Interviewer: The target is a transglycosylase SLT domain-containing protein from Bacteroidota, possibly a single domain of it: MKVFVSIALLLGAFWSSAQTFTDLDTVIQHTSQGVEYTLKINKFPCDYDSSKTCISFDTLSKYVLAPKTVFQWADSIASSIGVPPKLVYEIGMNESHWPKPNDQKHLIKDGDLQIIDRTFDFMYKRLGLSGGRTRYNYLVVGIHYLKDCYNQGNGTWRQARYIYGRGRWKDPSQWTKLERHFMTKIDWKQYDK

The starting minibinder is: MIEIDIGNGIVLEIRFLEDDPEVHRIVESYARARIEAVKQGRLDEAERLAQQNAEALDEHRNQ

Structure prediction before any mutation:
């Protein structure tokens, strides 16, 4: 009996992918060109009903929300390879503060995720990208590099972030003051169990 | 603020950082058109409408 309650609590991660049994408010919000779009669901989602008049929340979020911003690009890229989109947002805040996110043509040196030339050139070639040093390609490279850092570490996003910034993991007792600062700005519990 | 009832308990809310009636008109028109395209399964048209929405807002604000 109490085992089933515990299983339901442990299936919390399942809930993000199967919201068919609860009356939940699910909110996705995007801002683009001075307009804020919010997609809400207040009742049973259409995911459990295969009627052709029923539109999934995922389809609506892809095609009805605002035209893509740099944040939506990052979300799409991150989701496609199992990188937490919120973590990408937080790294960009730390690295560049996402300068002019509504202007997709705006590119600072090394991009939003601060990818140095050597890393960009290596990843660009390995991923088979084209179009050169665009804001979009810097996001693709940066997010894939973060995934590589995740695979290089111990399977935690905390180690991935450190490796992303410094090239290899170090014991926290060896961290500089600056390294401790950027590592403690993120609440790692939301990404690592 | 504009609220559009998509159906089945799903609502699109649109809020504006500026009070510009032409922006309101452009955005609402394209939002309703995109919802209709999605309801009809015309997803490539929904993407084109999103691009057109962004272009229309840029044109309005540059002139």
């Amino acid at each position: 009996m109490k085992v089933f309650v515990s299983i339901a609590l442990l299936l919390g991660a399942f809930w993000s992918s199967a919201q068919t049994f609860t009356d939940l408010d699910t909110v996705i919000q995007h801002t683009s060109q001075g307009v804020e779009y919010t997609l809400k669901i207040n009742k049973f989602p259409c995911d459990y009903d295969s009627s052709k008049t029923c539109i999934s929340f995922d389809t609506l979020s892809k095609y009805v929300l605002a035209p893509k911003t740099v944040f939506q690009w990052a979300d799409s890229i991150a989701s496609s390879i199992g990188v937490p989109p919120k973590l990408v947002y937080e790294i960009g805040m730390n690295e560049s503060h996402w300068p002019k996110p509504n202007d997709q043509k705006h590119l600072i040196k090394d991009g939003d995720l601060q990818i140095i030339d050597r890393t960009f050139d290596f990843m660009y070639k390995r991923l088979g990208l084209s179009g050169g040093r665009t804001r979009y390609n810097y996001l693709v490279v940066g997010i894939h590099y973060l995934k590589d850092c995740y695979n290089q570490g111990n399977g935690t996003w905390r180690q991935a972030r450190y490796i992303y910034g410094r090239g290899r993991w170090k014991d926290p007792s060896q961290w500089t003051k600056l390294e401790r600062h950027f590592m403690t700005k993120i609440d790692w519990k939301q990404y690592d169990k | 603020m504009i609220e559009i009832d998509i159906g089945n308990g799903i609502v699109l809310e649109i809020r504006f950082l500026e009070d510009d009636p032409e922006v309101h008109r452009i955005v609402e028109s394209y939002a309703r058109a995109r919802i209709e395209a999605v309801k009809q399964g015309r997803l490539d048209e929904a993407e084109r409408l999103a691009q057109q929405n962004a272009e229309a807002l840029d044109e309005h604000r540059n002139q």

Designer: All structures and outcomes here are computed, not measured.

Interviewer: What does Ala50Ser/Gln51Ile do to the binder?

Designer: The pair is predicted to be advantageous and gives us the working design. The starting binder has no reliable placement on the target. Now, on its second helix, Ser50 hydrogen-bonds to the backbone of target Lys68, while Ile51 rests against target Thr69, Val70 and Pro101. A small polar group beside a hydrophobic one plausibly suits this surface, though their contributions can't be separated.

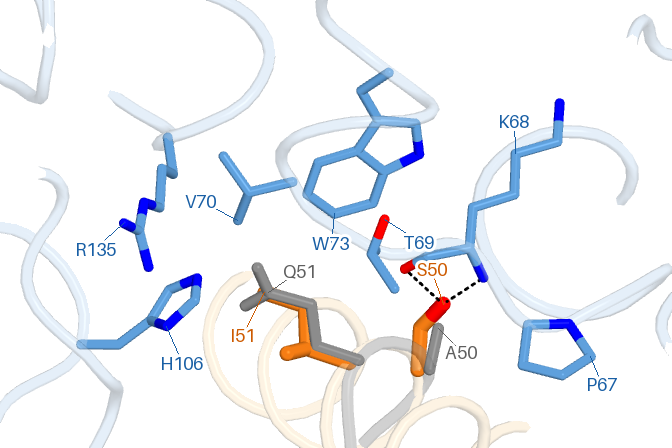
Ala50Ser/Gln51Ile near target Lys68, Thr69 and Val70, with the old binder laid onto the new pose, old side chains gray, new ones orange and target residues blue. In every panel, a dashed line is a polar contact in that particular model; only those that persist from model to model count as bonds in the text.

Interviewer: And Ile10Phe/Ser50Ala?

Designer: That is predicted to be damaging. On the binder's second strand, Phe10 reaches beyond target Leu60 to Leu39, Ile41, Pro45 and Phe57. But Ala50, now against target Pro67, has no hydroxyl to bond with the Lys68 backbone. Either that loss or the ring's bulk could be responsible.

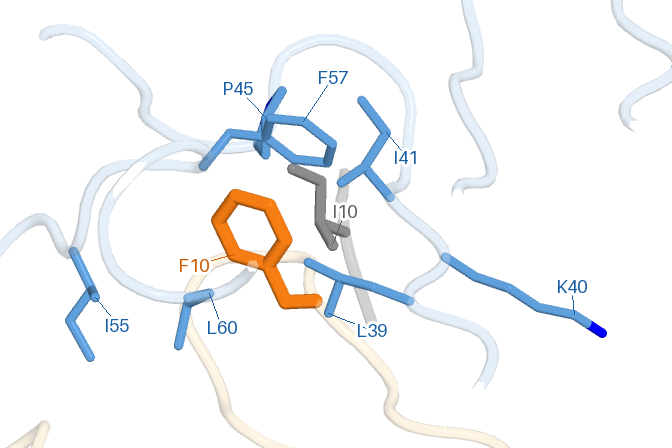
Ile10Phe among target Leu39, Ile41, Pro45, Phe57 and Leu60.

Interviewer: How does Ile6Ala/Glu47Asp fare?

Designer: It is also predicted to be damaging. Ile6, on the binder's first strand, only grazes the target. Glu47, on the second helix, lies against target Tyr63, Trp73 and Arg135 and hydrogen-bonds to His106, Thr134 and the backbone of Arg135 and Tyr136. The shorter Asp47 keeps only Tyr63. Lost reach is a likely cause, but Ala6 could also weaken the binder's own packing.

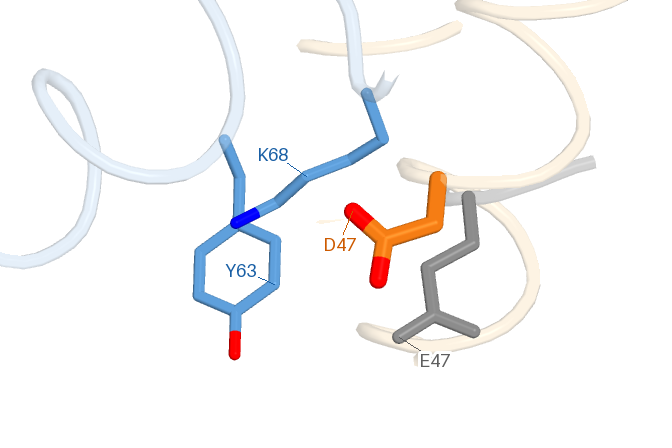
Glu47Asp near target Tyr63 and Lys68, with the old binder laid onto the new pose.

Interviewer: What about Glu13Asp/Arg15Ser?

Designer: The prediction is severely damaging, with no dependable pose left. Both residues belong to the binder's second strand, which pairs with a target strand: Glu13 bonds backbone to backbone with Thr38, and Arg15 with Glu36. Glu13 also forms a salt bridge with target Lys40. Aspartate and serine are shorter and less inclined to form strands, which may undermine the pairing.

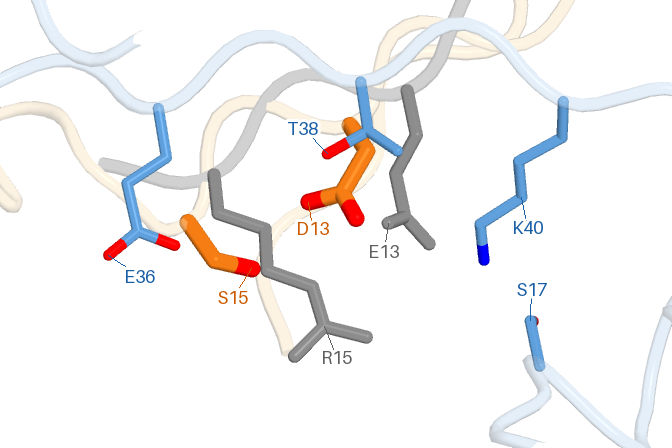
Glu13Asp/Arg15Ser near target Glu36, Thr38 and Lys40, with the variant laid onto the earlier pose.

Interviewer: What happens with Ala54Gly?

Designer: This mutation is predicted to be damaging, and the binder's placement becomes uncertain. Ala54, on the second helix, touches target Thr69 and hydrogen-bonds through its backbone to target Gln33. Glycine removes the methyl group and probably loosens the helix.

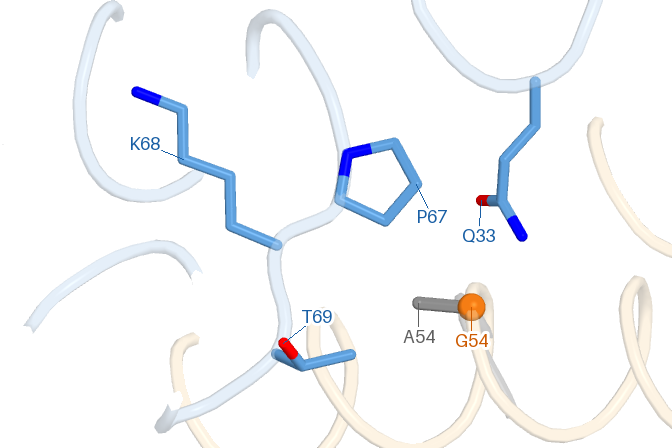
Ala54Gly near target Gln33 and Thr69, with the variant laid onto the earlier pose.

Interviewer: And Glu47Val/Arg48Asp, on the same helix?

Designer: That pair is predicted to be strongly advantageous and becomes the working design. Val47 gives up the glutamate's hydrogen bonds and nestles against target Tyr63, Trp73 and Tyr136, aromatic residues that should welcome a hydrophobic side chain. Arg48 lay against target Pro101 and His106, whereas Asp48 bonds to the Tyr136 backbone. Binder Ser50 also gains a hydrogen bond to target Trp73, and binder Glu55 a salt bridge to target Arg135. Neither mutation can take the credit alone.

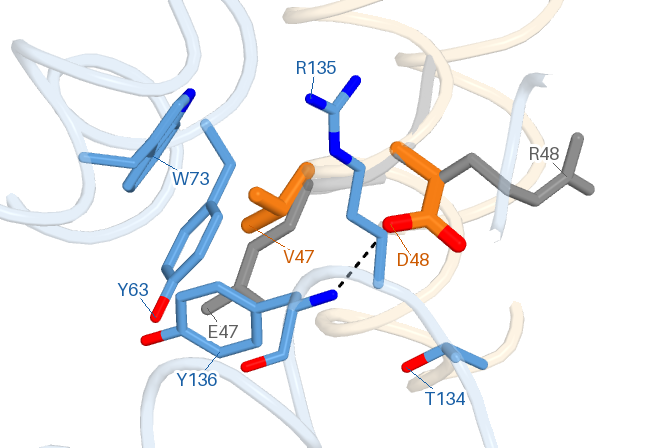
Glu47Val/Arg48Asp near target Tyr63, Trp73, Arg135 and Tyr136, with the old binder laid onto the new pose.

Interviewer: What does Ala54Ser do?

Designer: It is predicted to be advantageous and is carried forward. Ser54 meets target Gln33 and Thr69 just as alanine did, so its own contacts don't explain the gain. Elsewhere, binder Asp58 recovers a hydrogen bond to target Gln33 and binder Ile10 reaches target Tyr48, suggesting a subtle change of fit.

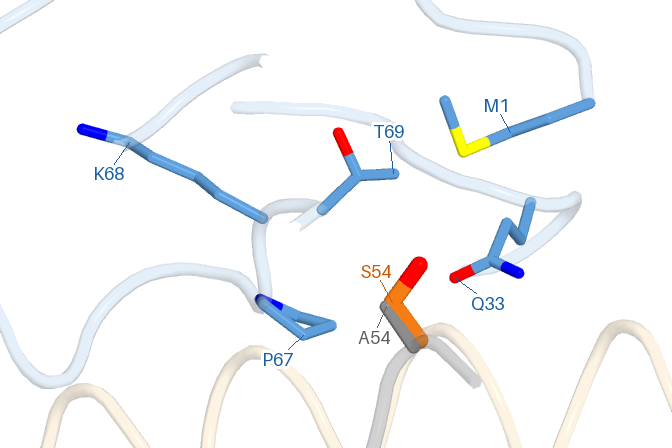
Ala54Ser beside target Gln33 and Thr69.

Interviewer: How about Asn53Gln/Glu55Asp?

Designer: This design is predicted to be very damaging. On the second helix, Gln53 stays against target Pro67 and adds a hydrogen bond to Tyr37, while Asp55 keeps the Arg135 salt bridge and touches Pro101. Those contacts don't account for the drop. Further away, binder Asn8, Ile10 and Leu12 lose contacts with target Thr53, Tyr48 and Leu65, so the altered side-chain lengths may shift the binder.

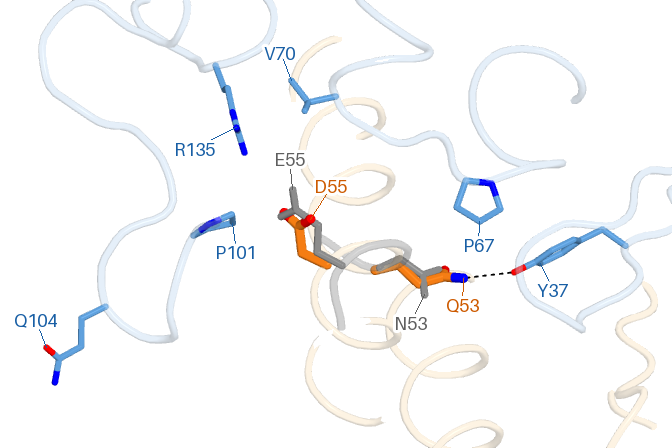
Asn53Gln/Glu55Asp near target Tyr37, Pro67, Pro101 and Arg135.

Interviewer: And Glu55Gln by itself?

Designer: That too is predicted to be strongly damaging. Glutamine has glutamate's length without its charge, and it touches target Pro101 but loses the salt bridge to Arg135. Charge therefore seems to matter, though the aspartate design shows that keeping the bridge is no guarantee.

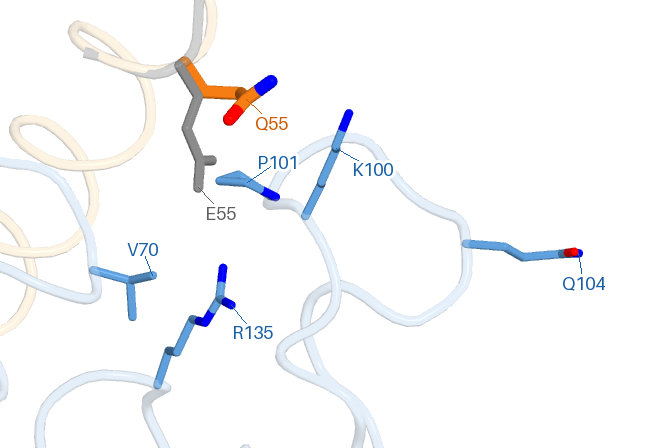
Glu55Gln near target Pro101 and Arg135.

Interviewer: What comes of Asp44Ala?

Designer: The mutation is predicted to be advantageous and joins the working design. Either residue, early in the second helix, touches target Thr134. With alanine, binder Asp48 gains packing and a hydrogen bond to the backbone of target Arg135, although binder Asn8, Ile10 and Leu12 shed some contacts. Removing a negative charge one turn from Asp48 may let it settle against the target.

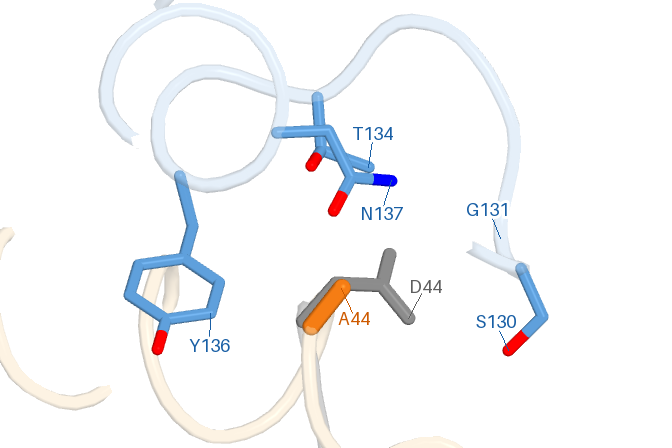
Asp44Ala near target Thr134, Tyr136 and Asn137.

Interviewer: What about Gly9Gln?

Designer: It is predicted to be tolerated, with no real change, so the glycine stays. This binder loop residue already bonds backbone to backbone with target Asn42. Glutamine keeps that bond and adds packing and another hydrogen bond to Asn42, apparently without net benefit.

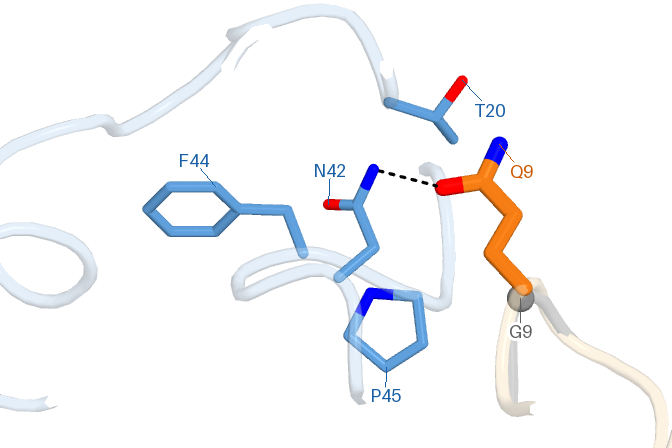
Gly9Gln beside target Asn42 and Phe44.

Interviewer: And Leu12Lys/Ser50Ile?

Designer: The pair is predicted to be severely damaging, leaving no credible pose. Leu12, on the binder's second strand, sits against target Tyr37 and Leu39, a hydrophobic spot ill suited to a charge. Isoleucine at 50 is bulkier than serine and cannot make its hydrogen bonds to target Trp73 and the Lys68 backbone. Either could be enough.

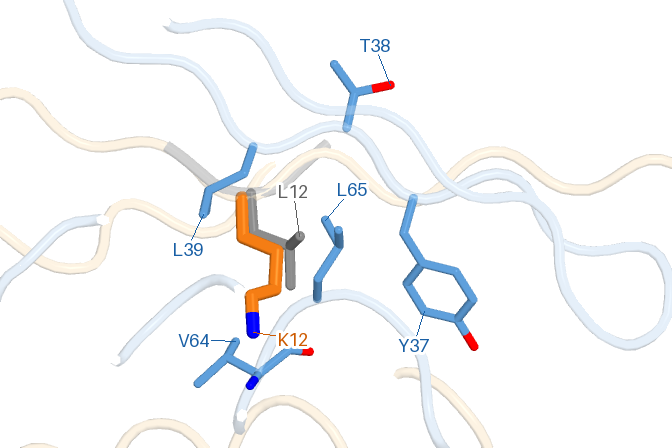
Leu12Lys near target Tyr37 and Leu39, with the variant laid onto the earlier pose.

Interviewer: How does Val11Ser/Arg34Glu turn out?

Designer: It is predicted to be damaging. Ser11 preserves the strand's backbone bond to target Lys40. Arg34, on the binder's first helix, hydrogen-bonds to the backbone of target Tyr63 and Val64, but Glu34 merely brushes them. A carboxylate cannot donate hydrogen bonds to backbone carbonyls as arginine can, which may explain the loss, though Ser11 could contribute.

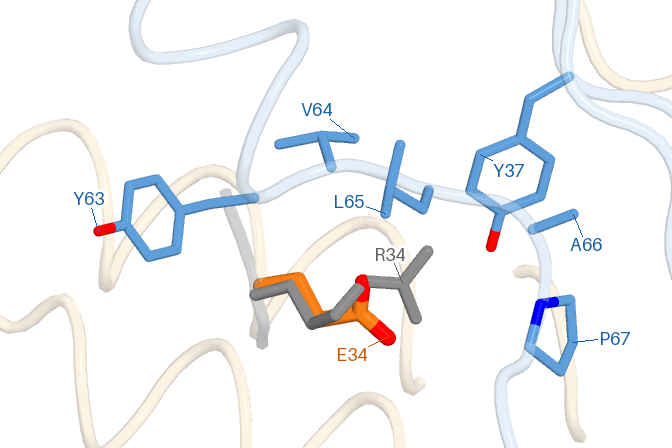
Arg34Glu near target Tyr63, Val64 and Leu65.

Interviewer: And Val11Ser/Asn53Leu?

Designer: The prediction is strongly damaging. Ser11 again holds its bond to target Lys40, and Leu53 touches target Pro67 as asparagine did. Elsewhere the packing rearranges, with binder Ile6, Ile35 and Val38 losing target Leu60, Val64 and Ile55, respectively. Serine may weaken the strand, or leucine may fit poorly, but the contacts don't settle which.

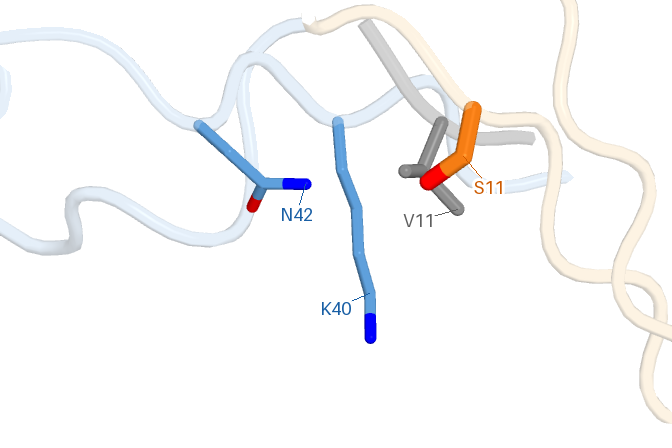
Val11Ser near target Lys40 and Asn42.

Interviewer: What does Glu13Met do?

Designer: It is predicted to be tolerated, making little difference, and isn't kept. Binder Met13 retains the backbone bond to target Thr38 and still lies along Lys40, without the salt bridge. That bridge thus looks dispensable, and its loss alone probably doesn't explain the Glu13Asp/Arg15Ser result.

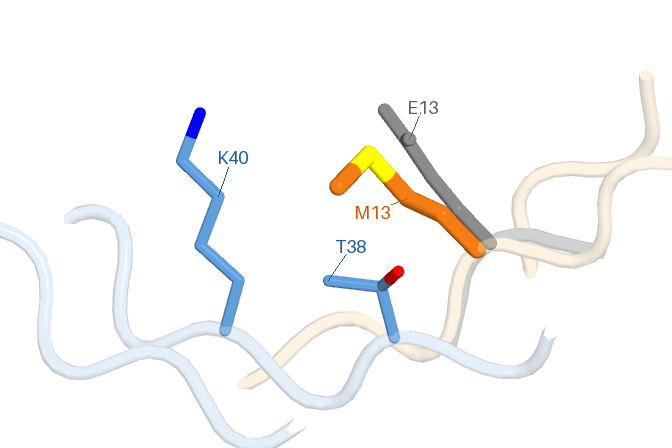
Glu13Met beside target Thr38 and Lys40.

Interviewer: Which design comes out best overall?

Designer: The one carrying Asp44Ala/Glu47Val/Arg48Asp/Ala50Ser/Gln51Ile/Ala54Ser, all on the second helix. It has a confidently modelled interface and is predicted to bind far better than the start: MIEIDIGNGIVLEIRFLEDDPEVHRIVESYARARIEAVKQGRLAEAVDLSIQNSEALDEHRNQ

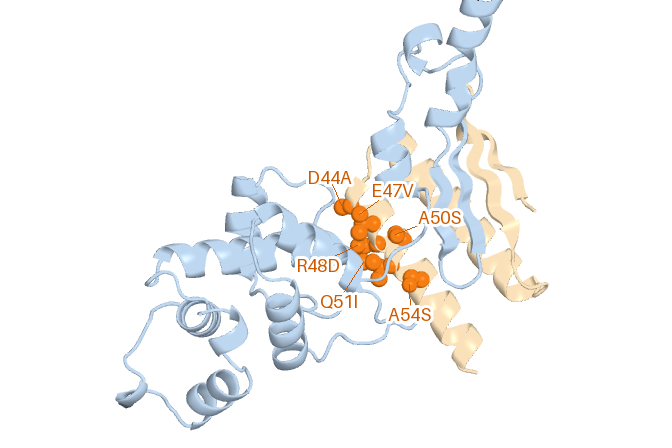
The final complex, with the target pale blue, the binder pale orange and side chains that differ from the start as orange spheres.

Interviewer: So what does this target want from a binder?

Designer: The predictions favor a paired strand backed by two helices. Binder residues 9 to 17 make backbone bonds along target Gly34 to Asn42, with hydrophobic Leu12 against target Tyr37 and Leu39, while positions 9 and 13 allow some variation. On the first helix, Arg34 bonds to the target backbone, and Ile35 and Val38 cover target Val64.

On the second helix, the predictions favor hydrophobic side chains at 47 and 51 around target Trp73, serine at 50 and 54, and alanine at 44. They also favor two acidic residues: Asp48 for the backbone of target Arg135 and Tyr136, and Glu55 for the Arg135 side chain.

They argue against glycine at 54 and against removing the charge at 55. From paired mutations only, they also caution against shortening 47 or 55 to aspartate, replacing Ser50 or Asn53, putting a charge at 12, reversing the charge at 34, and placing a bulky ring or short polar residues along the pairing strand.